# Learning a Binder Interface Change by Change: Chloroflexota YceI-like Domain

The target is a lipid/polyisoprenoid-binding YceI-like domain-containing protein from Chloroflexota.

Target sequence: MSISRLRQPTLTADFFTGSHRFSASVVLQNRRLTDILNDRLTDFLHIKDVYVSRINNPGEILGTYKTATLLKPHITFVALPTEADGLSKEHKYNTFSKSTEEIFITLPSFEISGRLEIIGKLDLKAILTIGTTKFMPIFQGNAVNALYPSVTFSGPVLLVNKVAVELFSVIEHG

Starting binder sequence: MEVSIEAIKDFILFMIRFLIEIANSGFLSKADLRELREAVKKAKALGIDLSELEEDLREIFEEAEQ

Predicted complex (target, then binder):
Amino acid sequence: MSISRLRQPTLTADFFTGSHRFSASVVLQNRRLTDILNDRLTDFLHIKDVYVSRINNPGEILGTYKTATLLKPHITFVALPTEADGLSKEHKYNTFSKSTEEIFITLPSFEISGRLEIIGKLDLKAILTIGTTKFMPIFQGNAVNALYPSVTFSGPVLLVNKVAVELFSVIEHG
Amino acid sequence: MEVSIEAIKDFILFMIRFLIEIANSGFLSKADLRELREAVKKAKALGIDLSELEEDLREIFEEAEQ
Repeated sequence: MSISRLRQPTLTADFFTGSHRFSASVVLQNRRLTDILNDRLTDFLHIKDVYVSRINNPGEILGTYKTATLLKPHITFVALPTEADGLSKEHKYNTFSKSTEEIFITLPSFEISGRLEIIGKLDLKAILTIGTTKFMPIFQGNAVNALYPSVTFSGPVLLVNKVAVELFSVIEHG
Repeated sequence: MEVSIEAIKDFILFMIRFLIEIANSGFLSKADLRELREAVKKAKALGIDLSELEEDLREIFEEAEQ
């Protein structure tokens, strides 16, 4: 085994910019995807088994690549197919004090709706502050392509890059 | 950039598996369902073997008809 690498566990997700979707896998290395995305030590994400498509025609691929580097600041959001594999360990420990709010977010090219879990009182400054959490999880998320609204992407969790947020609003009922 | 037929088939199967996983998590939207129907149509047209996925697909499509 001295010259070969053992395959590491991977997570498959859709990574979005303002124009493209990169359907790809990330080697987790005993971390959750949110931990990798929020890591301040690097601005890049190594992805593998990559399918490239345009956000206005997601059923058609433009190319495939065995490996690629995706720069984290250009990722506007990530769509996860399951809840458990992408979220940080800290998410688990805060469940007893959480409430949820329905929210609306705009990003370049996308309108996102879903649910944000909030600890304590709603505070928009605290939510949008880019401290140790650059990507915020939006549950039961739906991303609508702003120019082609019949094209949407949804999932149990969307990880939204706070840097890319243009408008953030809490939807009131009532 | 040239995309082979084998790459197209692999992508279609990938999309189907990804959308099934979203459905199994309980969050398949109407748009996701439409995308899944189109991907299944393409898979059948290209002769992709979906036998491993037929039960999952049947359950998803039957639930969507309710």

Every structure below, and every verdict on whether a change helps, hurts or leaves binding as it was, is computed rather than measured.

## Step 1: R34K and E35K

Two neighbors on the binder's second helix both become lysine. In the starting design, R34 only grazes the target's S150, and E35 has no lasting contact with the target. R34K keeps its positive charge, while E35K reverses a negative one. What does the pair do to predicted binding?

Result: The pair is predicted to be deleterious, so the starting design remains the running best. The model no longer settles on a trustworthy placement for the binder. The charge reversal at E35 is the more drastic of the two changes, but the old contacts are too thin to explain the loss.

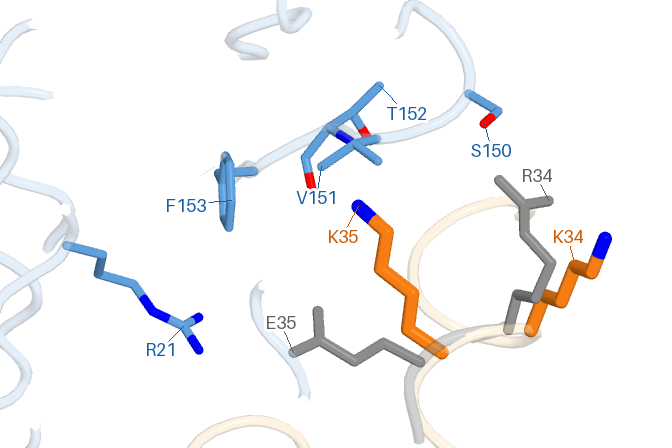
Close-up of R34K and E35K laid onto the earlier design's pose, with old side chains gray, new ones orange and target residues, including R21, S150 and F153, blue. The close-ups each come from a single predicted structure, whose polar contacts are dashed; the text goes by what most predictions agree on, which may be fewer bonds.

## Step 2: I5L and F14H

Both changes are on the first helix. I5 does not touch the target, and leucine is a close relative in size and greasiness. F14 lies against the target's T12, S23 and Y51, and F14H replaces its ring with a smaller, more polar one. Is phenylalanine the better fit here?

Result: Together these changes are predicted to be strongly beneficial, and both are carried forward. H14 still rests on S23 and Y51 but gives up T12. A likely reason is that histidine, both aromatic and polar, suits a patch that pairs a tyrosine with a serine. I5L is untested alone, so its share is unknown.

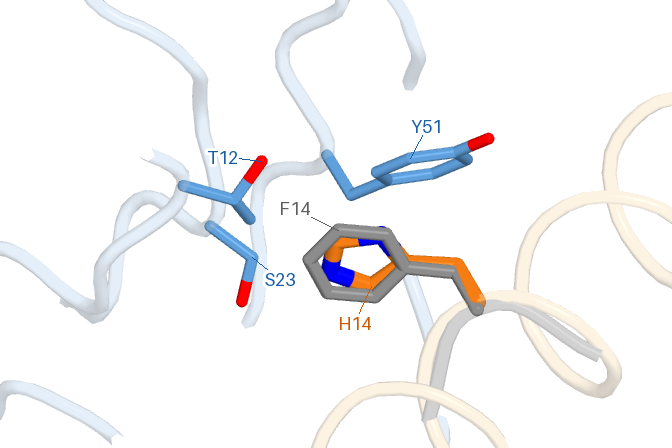
Close-up of F14H beside the target's T12, S23 and Y51.

## Step 3: A7E

A7, on the first helix, makes only light contact with the target's Y51, I61 and T64. A7E puts a longer, negatively charged side chain there. Does this spot have a use for it?

Result: The change is predicted to be beneficial and joins the running best. E7 now hydrogen-bonds to T64 and rests against it, and H14 gains a hydrogen bond to S23. Since A7E is the only change, the improvement is its own. The likely reason is reach and polarity: alanine is too short and too plain to bond with the threonine.

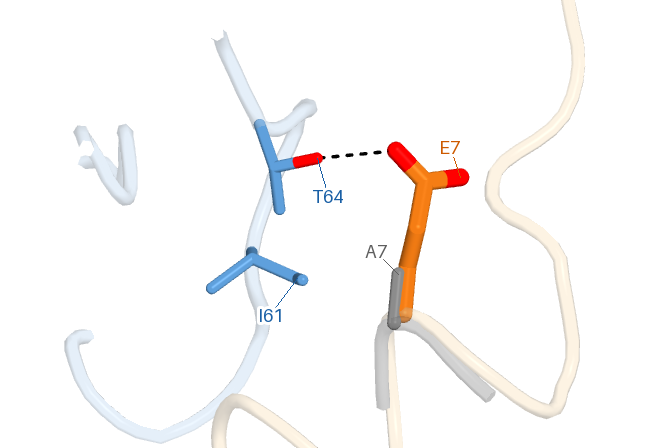
Close-up of A7E beside the target's I61 and T64.

## Step 4: F18W, S25V, R34L and E35D

F18, on the first helix, lies against the target's T12, A13, D14 and P81. S25, near that helix's end, hydrogen-bonds to the backbone of P81 and touches P156. R34 and E35 have no steady target contact. F18W enlarges an aromatic ring, S25V swaps a polar side chain for a greasy one, R34L removes a charge, and E35D shortens an acid. Does the larger ring pay off in this company?

Result: The set is predicted to be strongly deleterious, and none of it is kept. W18 actually reaches further, adding A79 and L80 to the old contacts. V25, however, only skims P81, T82 and P156, and H14 loses its hydrogen bond to S23. Valine's side chain cannot hydrogen-bond, which may be part of the cost, though four changes at once leave the blame unassigned.

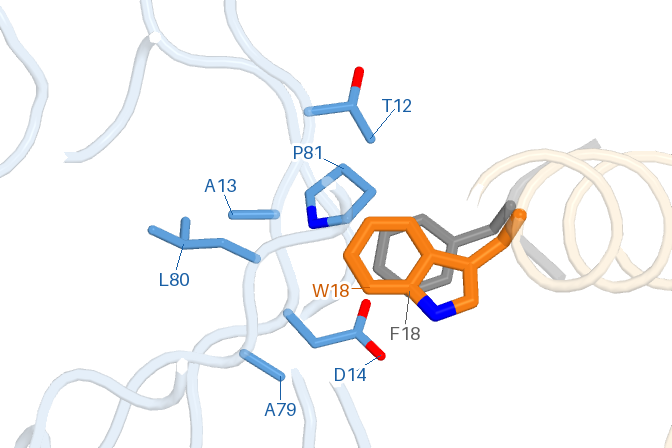
Close-up of F18W beside the target's T12, A13, D14, A79, L80 and P81.

## Step 5: E2K, M15R and S29A

E2, in the leading loop, and M15, on the first helix, have no steady target contact. S29, in the loop between the helices, hydrogen-bonds to the target's S154. E2K reverses a charge, M15R introduces one, and S29A removes a hydroxyl. How do these balance?

Result: The trio is predicted to be neutral, so the running best is unchanged. R15 forms a salt bridge with D14 and a hydrogen bond to S23, although it also sits near R21, which carries the same charge. A29 merely brushes S154. One plausible reading is that R15's new polar links are offset by the lost serine bond.

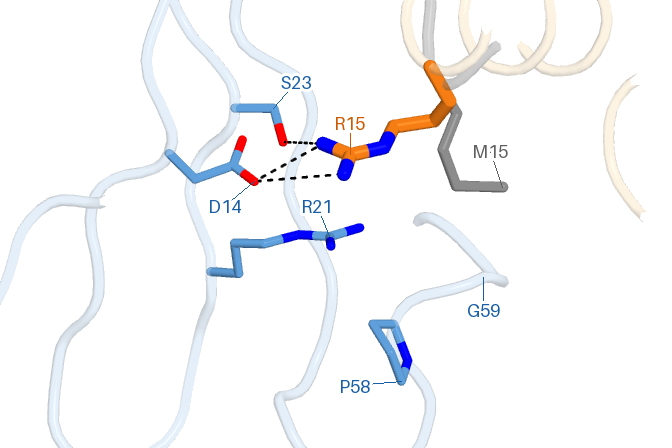
Close-up of M15R beside the target's D14, R21, S23, P58 and G59.

## Step 6: V3E, E7Q, F27Y and S29T

In the running best, V3 touches the target's I61 and L62, E7 bonds to T64, F27 in the inter-helix loop lies against Q140 and P156, and S29 bonds to S154. V3E puts a charge where a greasy side chain was, E7Q removes a charge, F27Y adds a hydroxyl, and S29T adds a methyl group. Can the interface absorb all four?

Result: This combination is predicted to be strongly deleterious and is dropped. No reliable docked arrangement emerges, so there are no new contacts to read. A charged side chain facing I61 and L62 is a reasonable suspect, but nothing here isolates it.

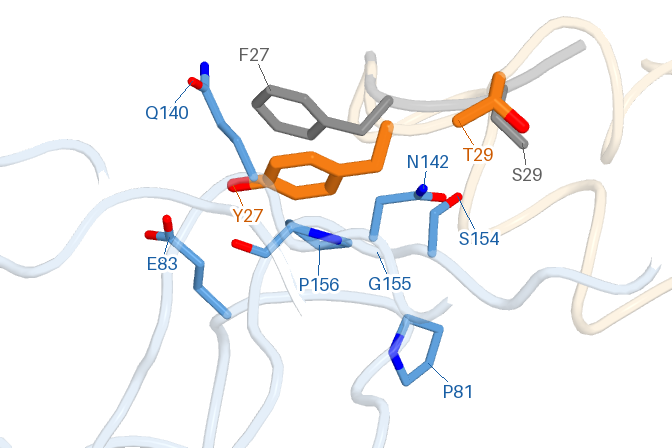
Close-up of F27Y and S29T laid onto the earlier design's pose, with the target's Q140, S154, G155 and P156 among the residues drawn.

## Step 7: F11M, F27D, A31F and D32L

F11, on the first helix, lies against the target's Y51, G59 and I61, while F27 covers Q140 and P156. On the second helix, A31 grazes T152 and D32 hydrogen-bonds to S154. The changes remove two aromatic rings, add one at position 31, and replace an acid with leucine. Can the ring be moved?

Result: The answer is predicted to be strongly deleterious, and the running best stands. The binder loses its well-defined placement. F27D trades a greasy ring for a charge and D32L gives up a hydrogen-bonding side chain; either could contribute, and the step cannot say which matters more.

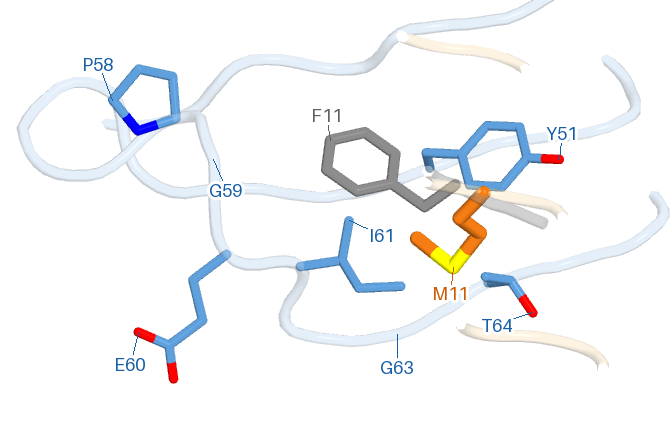
Close-up of F11M laid onto the earlier design's pose, with the target's Y51, P58, G59 and I61 among the residues drawn.

## Step 8: E7L

E7 hydrogen-bonds to the target's T64 and rests against it. E7L, made alone, keeps a fair-sized side chain but takes away its charge and polarity. Is it size or chemistry that counts at this position?

Result: E7L is predicted to be strongly deleterious, so E7 stays. The model finds no dependable pose. Leucine cannot form the hydrogen bond to T64, which suggests that chemistry matters here and that filling the space is not enough.

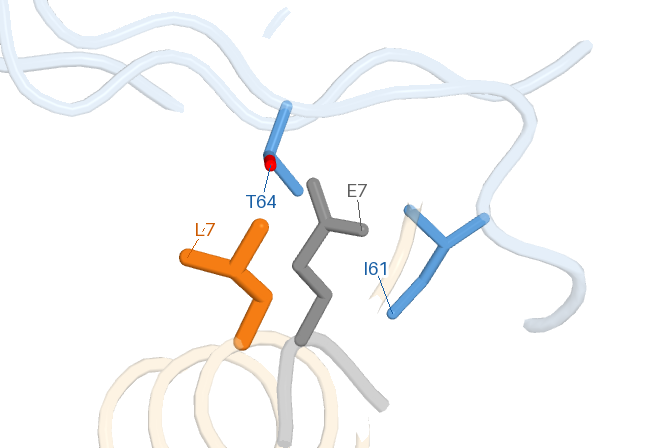
Close-up of E7L beside the target's I61 and T64.

## Step 9: V3A, F11W, F27A and E35F

V3 touches the target's I61 and L62, F11 lies on Y51, G59 and I61, F27 covers Q140 and P156, and E35 has no steady contact. V3A and F27A trim side chains, F11W enlarges a ring, and E35F replaces an acid with one. Does added bulk make up for what is trimmed?

Result: The group is predicted to be strongly deleterious and is not kept. Once more, no firm placement survives. Alanine is too small to cover what phenylalanine covers at position 27, a likely contributor, but the four changes cannot be separated.

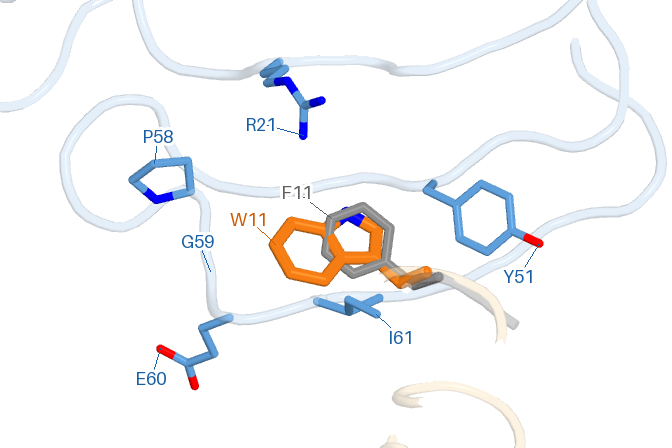
Close-up of F11W beside the target's R21, Y51, P58, G59, E60 and I61.

## Step 10: M15R, E21T, D32P and A45K

M15R returns with new partners. M15 has no steady target contact, E21 touches the target's P81, D32 hydrogen-bonds to S154, and A45 on the second helix touches nothing. E21T and D32P each remove a negative charge, and A45K adds a positive one. What happens to arginine's contribution in this setting?

Result: The set is predicted to be beneficial, and all four changes are carried forward. R15 again pairs with D14 and bonds to S23, close to R21. T21 keeps P81, S25 gains T82, and F27 spreads onto S154 and G155. Against that, P32 only skims S154 and H14 loses its contact with S23. The opposite charges of R15 and D14 offer a plausible reason, not an isolated one.

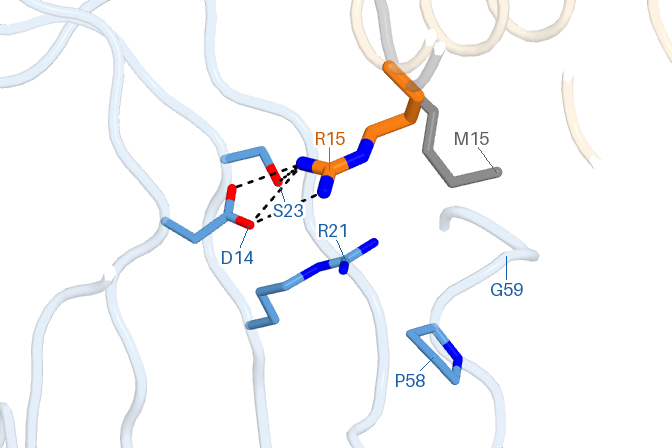
Close-up of M15R beside the target's D14, R21, S23, P58 and G59.

## Step 11: V3M, R15I, I22N and F27I

V3 touches the target's I61 and L62. R15 has its salt bridge with D14 and its bond to S23. I22, on the first helix, lies against P81, and F27 now covers Q140, S154, G155 and P156. The changes bring in a longer greasy chain, an uncharged one, a polar one and a non-aromatic one. Which features prove dispensable?

Result: Taken together, they are predicted to be strongly deleterious, and the running best is retained. The pose dissolves. Isoleucine at 15 cannot pair with D14, and asparagine at 22 is a more polar neighbor for P81; both are candidate causes that remain entangled.

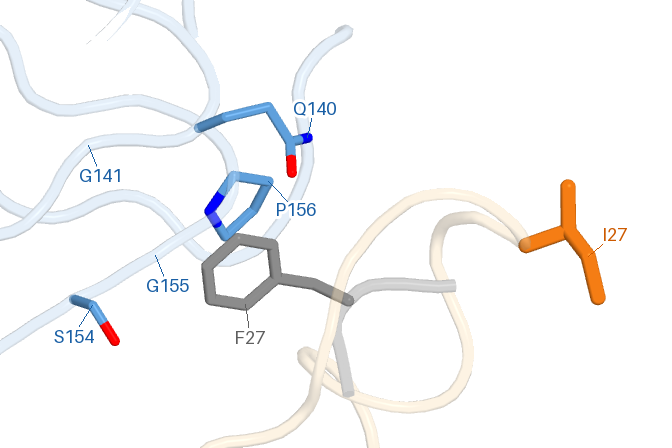
Close-up of F27I laid onto the earlier design's pose, with the target's Q140, G141, S154, G155 and P156.

## Step 12: L19N, N24L and K41E

None of these binder positions has a steady target contact. L19N and N24L, on the first helix, trade greasy for polar and polar for greasy; K41E, on the second, reverses a charge. Can changes away from the interface matter?

Result: They are predicted to be beneficial, and all three join the running best. The new side chains do not touch the target either, so direct contacts do not explain the gain. An effect on the binder's own fold is possible, but the contacts cannot confirm it.

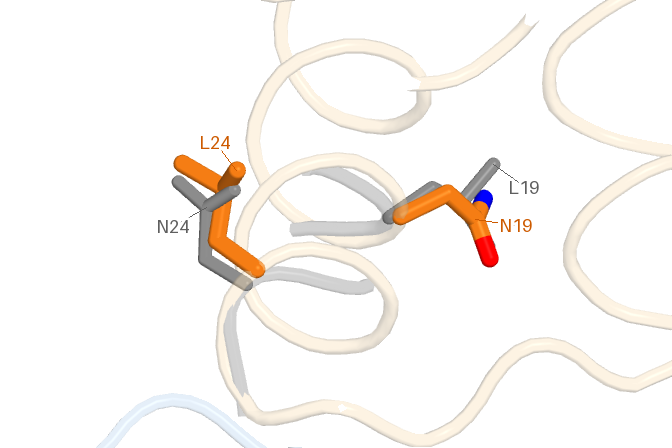
Close-up of L19N and N24L, with no target residue near enough to be drawn.

## Step 13: F11L and A31N

F11 lies against the target's Y51, G59 and I61, and A31 touches F153. F11L keeps the greasiness but loses the ring, while A31N adds a polar group. Is a greasy side chain at position 11 sufficient?

Result: The pair is predicted to be strongly deleterious, so both original residues stay. No confident arrangement remains. Leucine lacks the flat aromatic face that can rest on Y51, a likely factor, though A31N may share the blame.

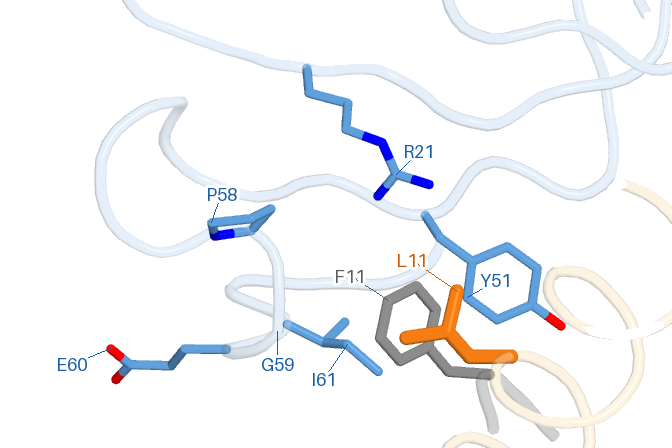
Close-up of F11L beside the target's R21, Y51, P58, G59, E60 and I61.

## Step 14: M1I, F11Y, H14N and P32N

M1 touches the target's L62, F11 rests on Y51, G59 and I61, H14 bonds to S23 and touches Y51, and P32 skims S154. M1I changes the shape of a greasy side chain, F11Y keeps the ring and adds a hydroxyl, and H14N and P32N bring in asparagine. Does extra polarity help?

Result: Overall the set is predicted to be neutral, and the running best is kept. Y11 holds all the old contacts and adds hydrogen bonds to R21 and the backbone of P58. N14 does what H14 did, and N32 bonds to the backbone of S154. I1 loses L62, which may offset part of the gain.

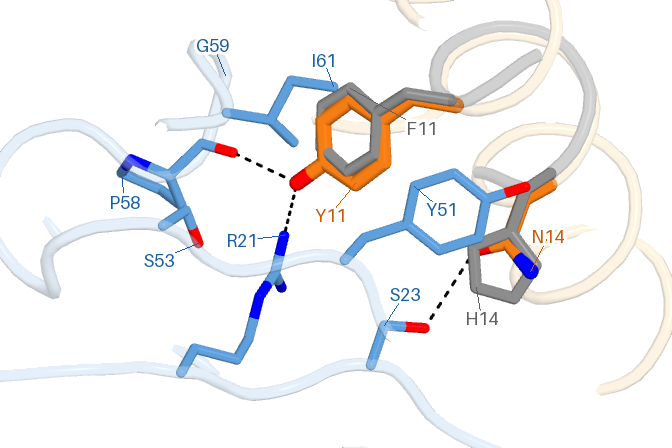
Close-up of F11Y and H14N, with the target's R21, S23, Y51 and P58 among the residues drawn.

## Step 15: R15E and P32I

R15 pairs with the target's D14 and bonds to S23, near R21. P32 skims S154. R15E reverses the charge, and P32I substitutes another greasy residue. Could an acid use R21 instead?

Result: It does, yet the pair is predicted to be strongly deleterious and is rejected. E15 forms a salt bridge with R21 but loses D14 and S23. Elsewhere, the binder's E35 loses its own salt bridge with R21, and K42 its hydrogen bond to the backbone of G59. The likely reason is that the new charge pairing replaces others rather than adding to them.

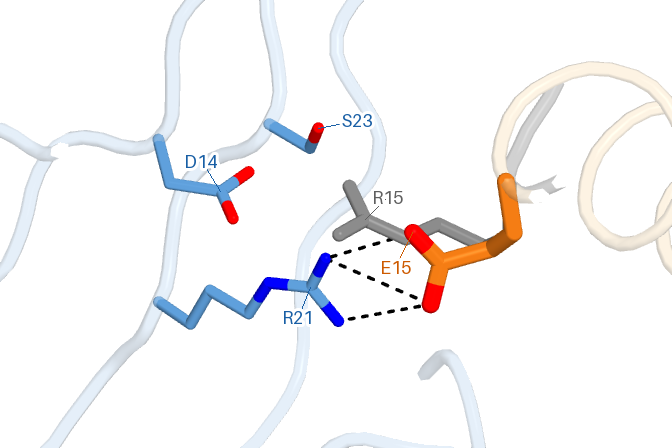
Close-up of R15E beside the target's D14, R21 and S23.

## Step 16: M1D, E7K, F18N and I22K

M1 touches the target's L62, E7 bonds to T64, F18 lies on T12, A13, D14 and P81, and I22 rests on P81. M1D, F18N and I22K put polar or charged groups in greasy positions, and E7K reverses a charge. How much of this contact surface can turn polar?

Result: The set is predicted to be strongly deleterious, and the running best stands. No credible pose is left. Losing greasy cover over P81 from both F18 and I22 is a plausible cause, but not a proven one.

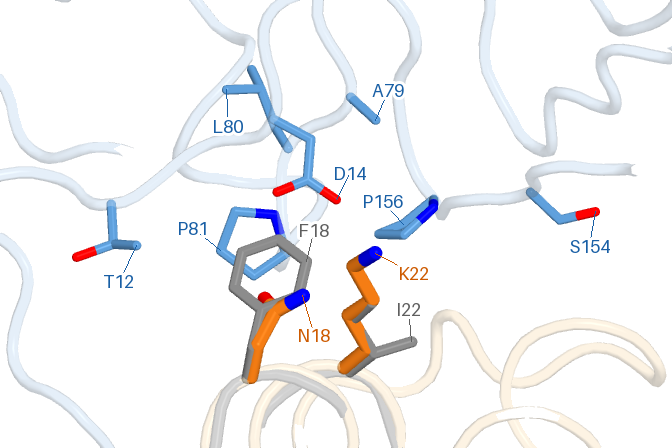
Close-up of F18N and I22K laid onto the earlier design's pose, with the target's T12, D14, P81 and P156 among the residues drawn.

## The overall best design

The best design is the one reached at step 12. It carries I5L, A7E, F14H, M15R, L19N, E21T, N24L, D32P, K41E and A45K, and is predicted to be a large improvement on the start.

Final binder sequence: MEVSLEEIKDFILHRIRFNITIALSGFLSKAPLRELREAVEKAKKLGIDLSELEEDLREIFEEAEQ

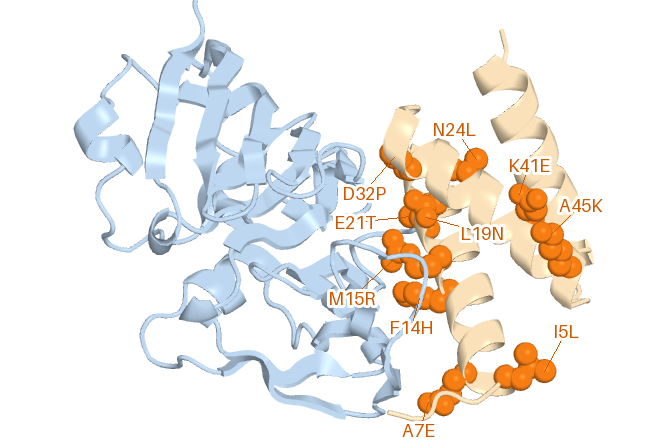
The whole final complex, target pale blue and binder pale orange, with side chains that differ from the start shown as orange spheres.

## What this target wants from a binder

The predictions favor a first helix that is greasy at some positions and precisely polar at others. Position 11 favors an aromatic ring against the target's Y51, G59 and I61: tyrosine is tolerated in a neutral set, while methionine, leucine and tryptophan appear only in failing ones. Positions 18 and 22 favor greasy side chains around P81, with phenylalanine the safest choice at 18. In the loop, F27 covers Q140 through P156, and every set that replaces it fares far worse.

The clearest polar lesson is position 7, where glutamate meets T64: single changes show it beating both alanine and leucine. Position 14 favors a modest polar side chain near S23 and Y51, with histidine and perhaps asparagine suitable. Position 15 favors arginine, facing D14, over isoleucine or glutamate, though its benefit depends on the accompanying changes.

What to avoid, as far as grouped changes can show, is charge at V3, beside I61 and L62, and polar replacements at 18 and 22. More contact is not a reliable guide either: W18 touches more of the target in a set that fares far worse, and step 12 improves the prediction without touching the target at all.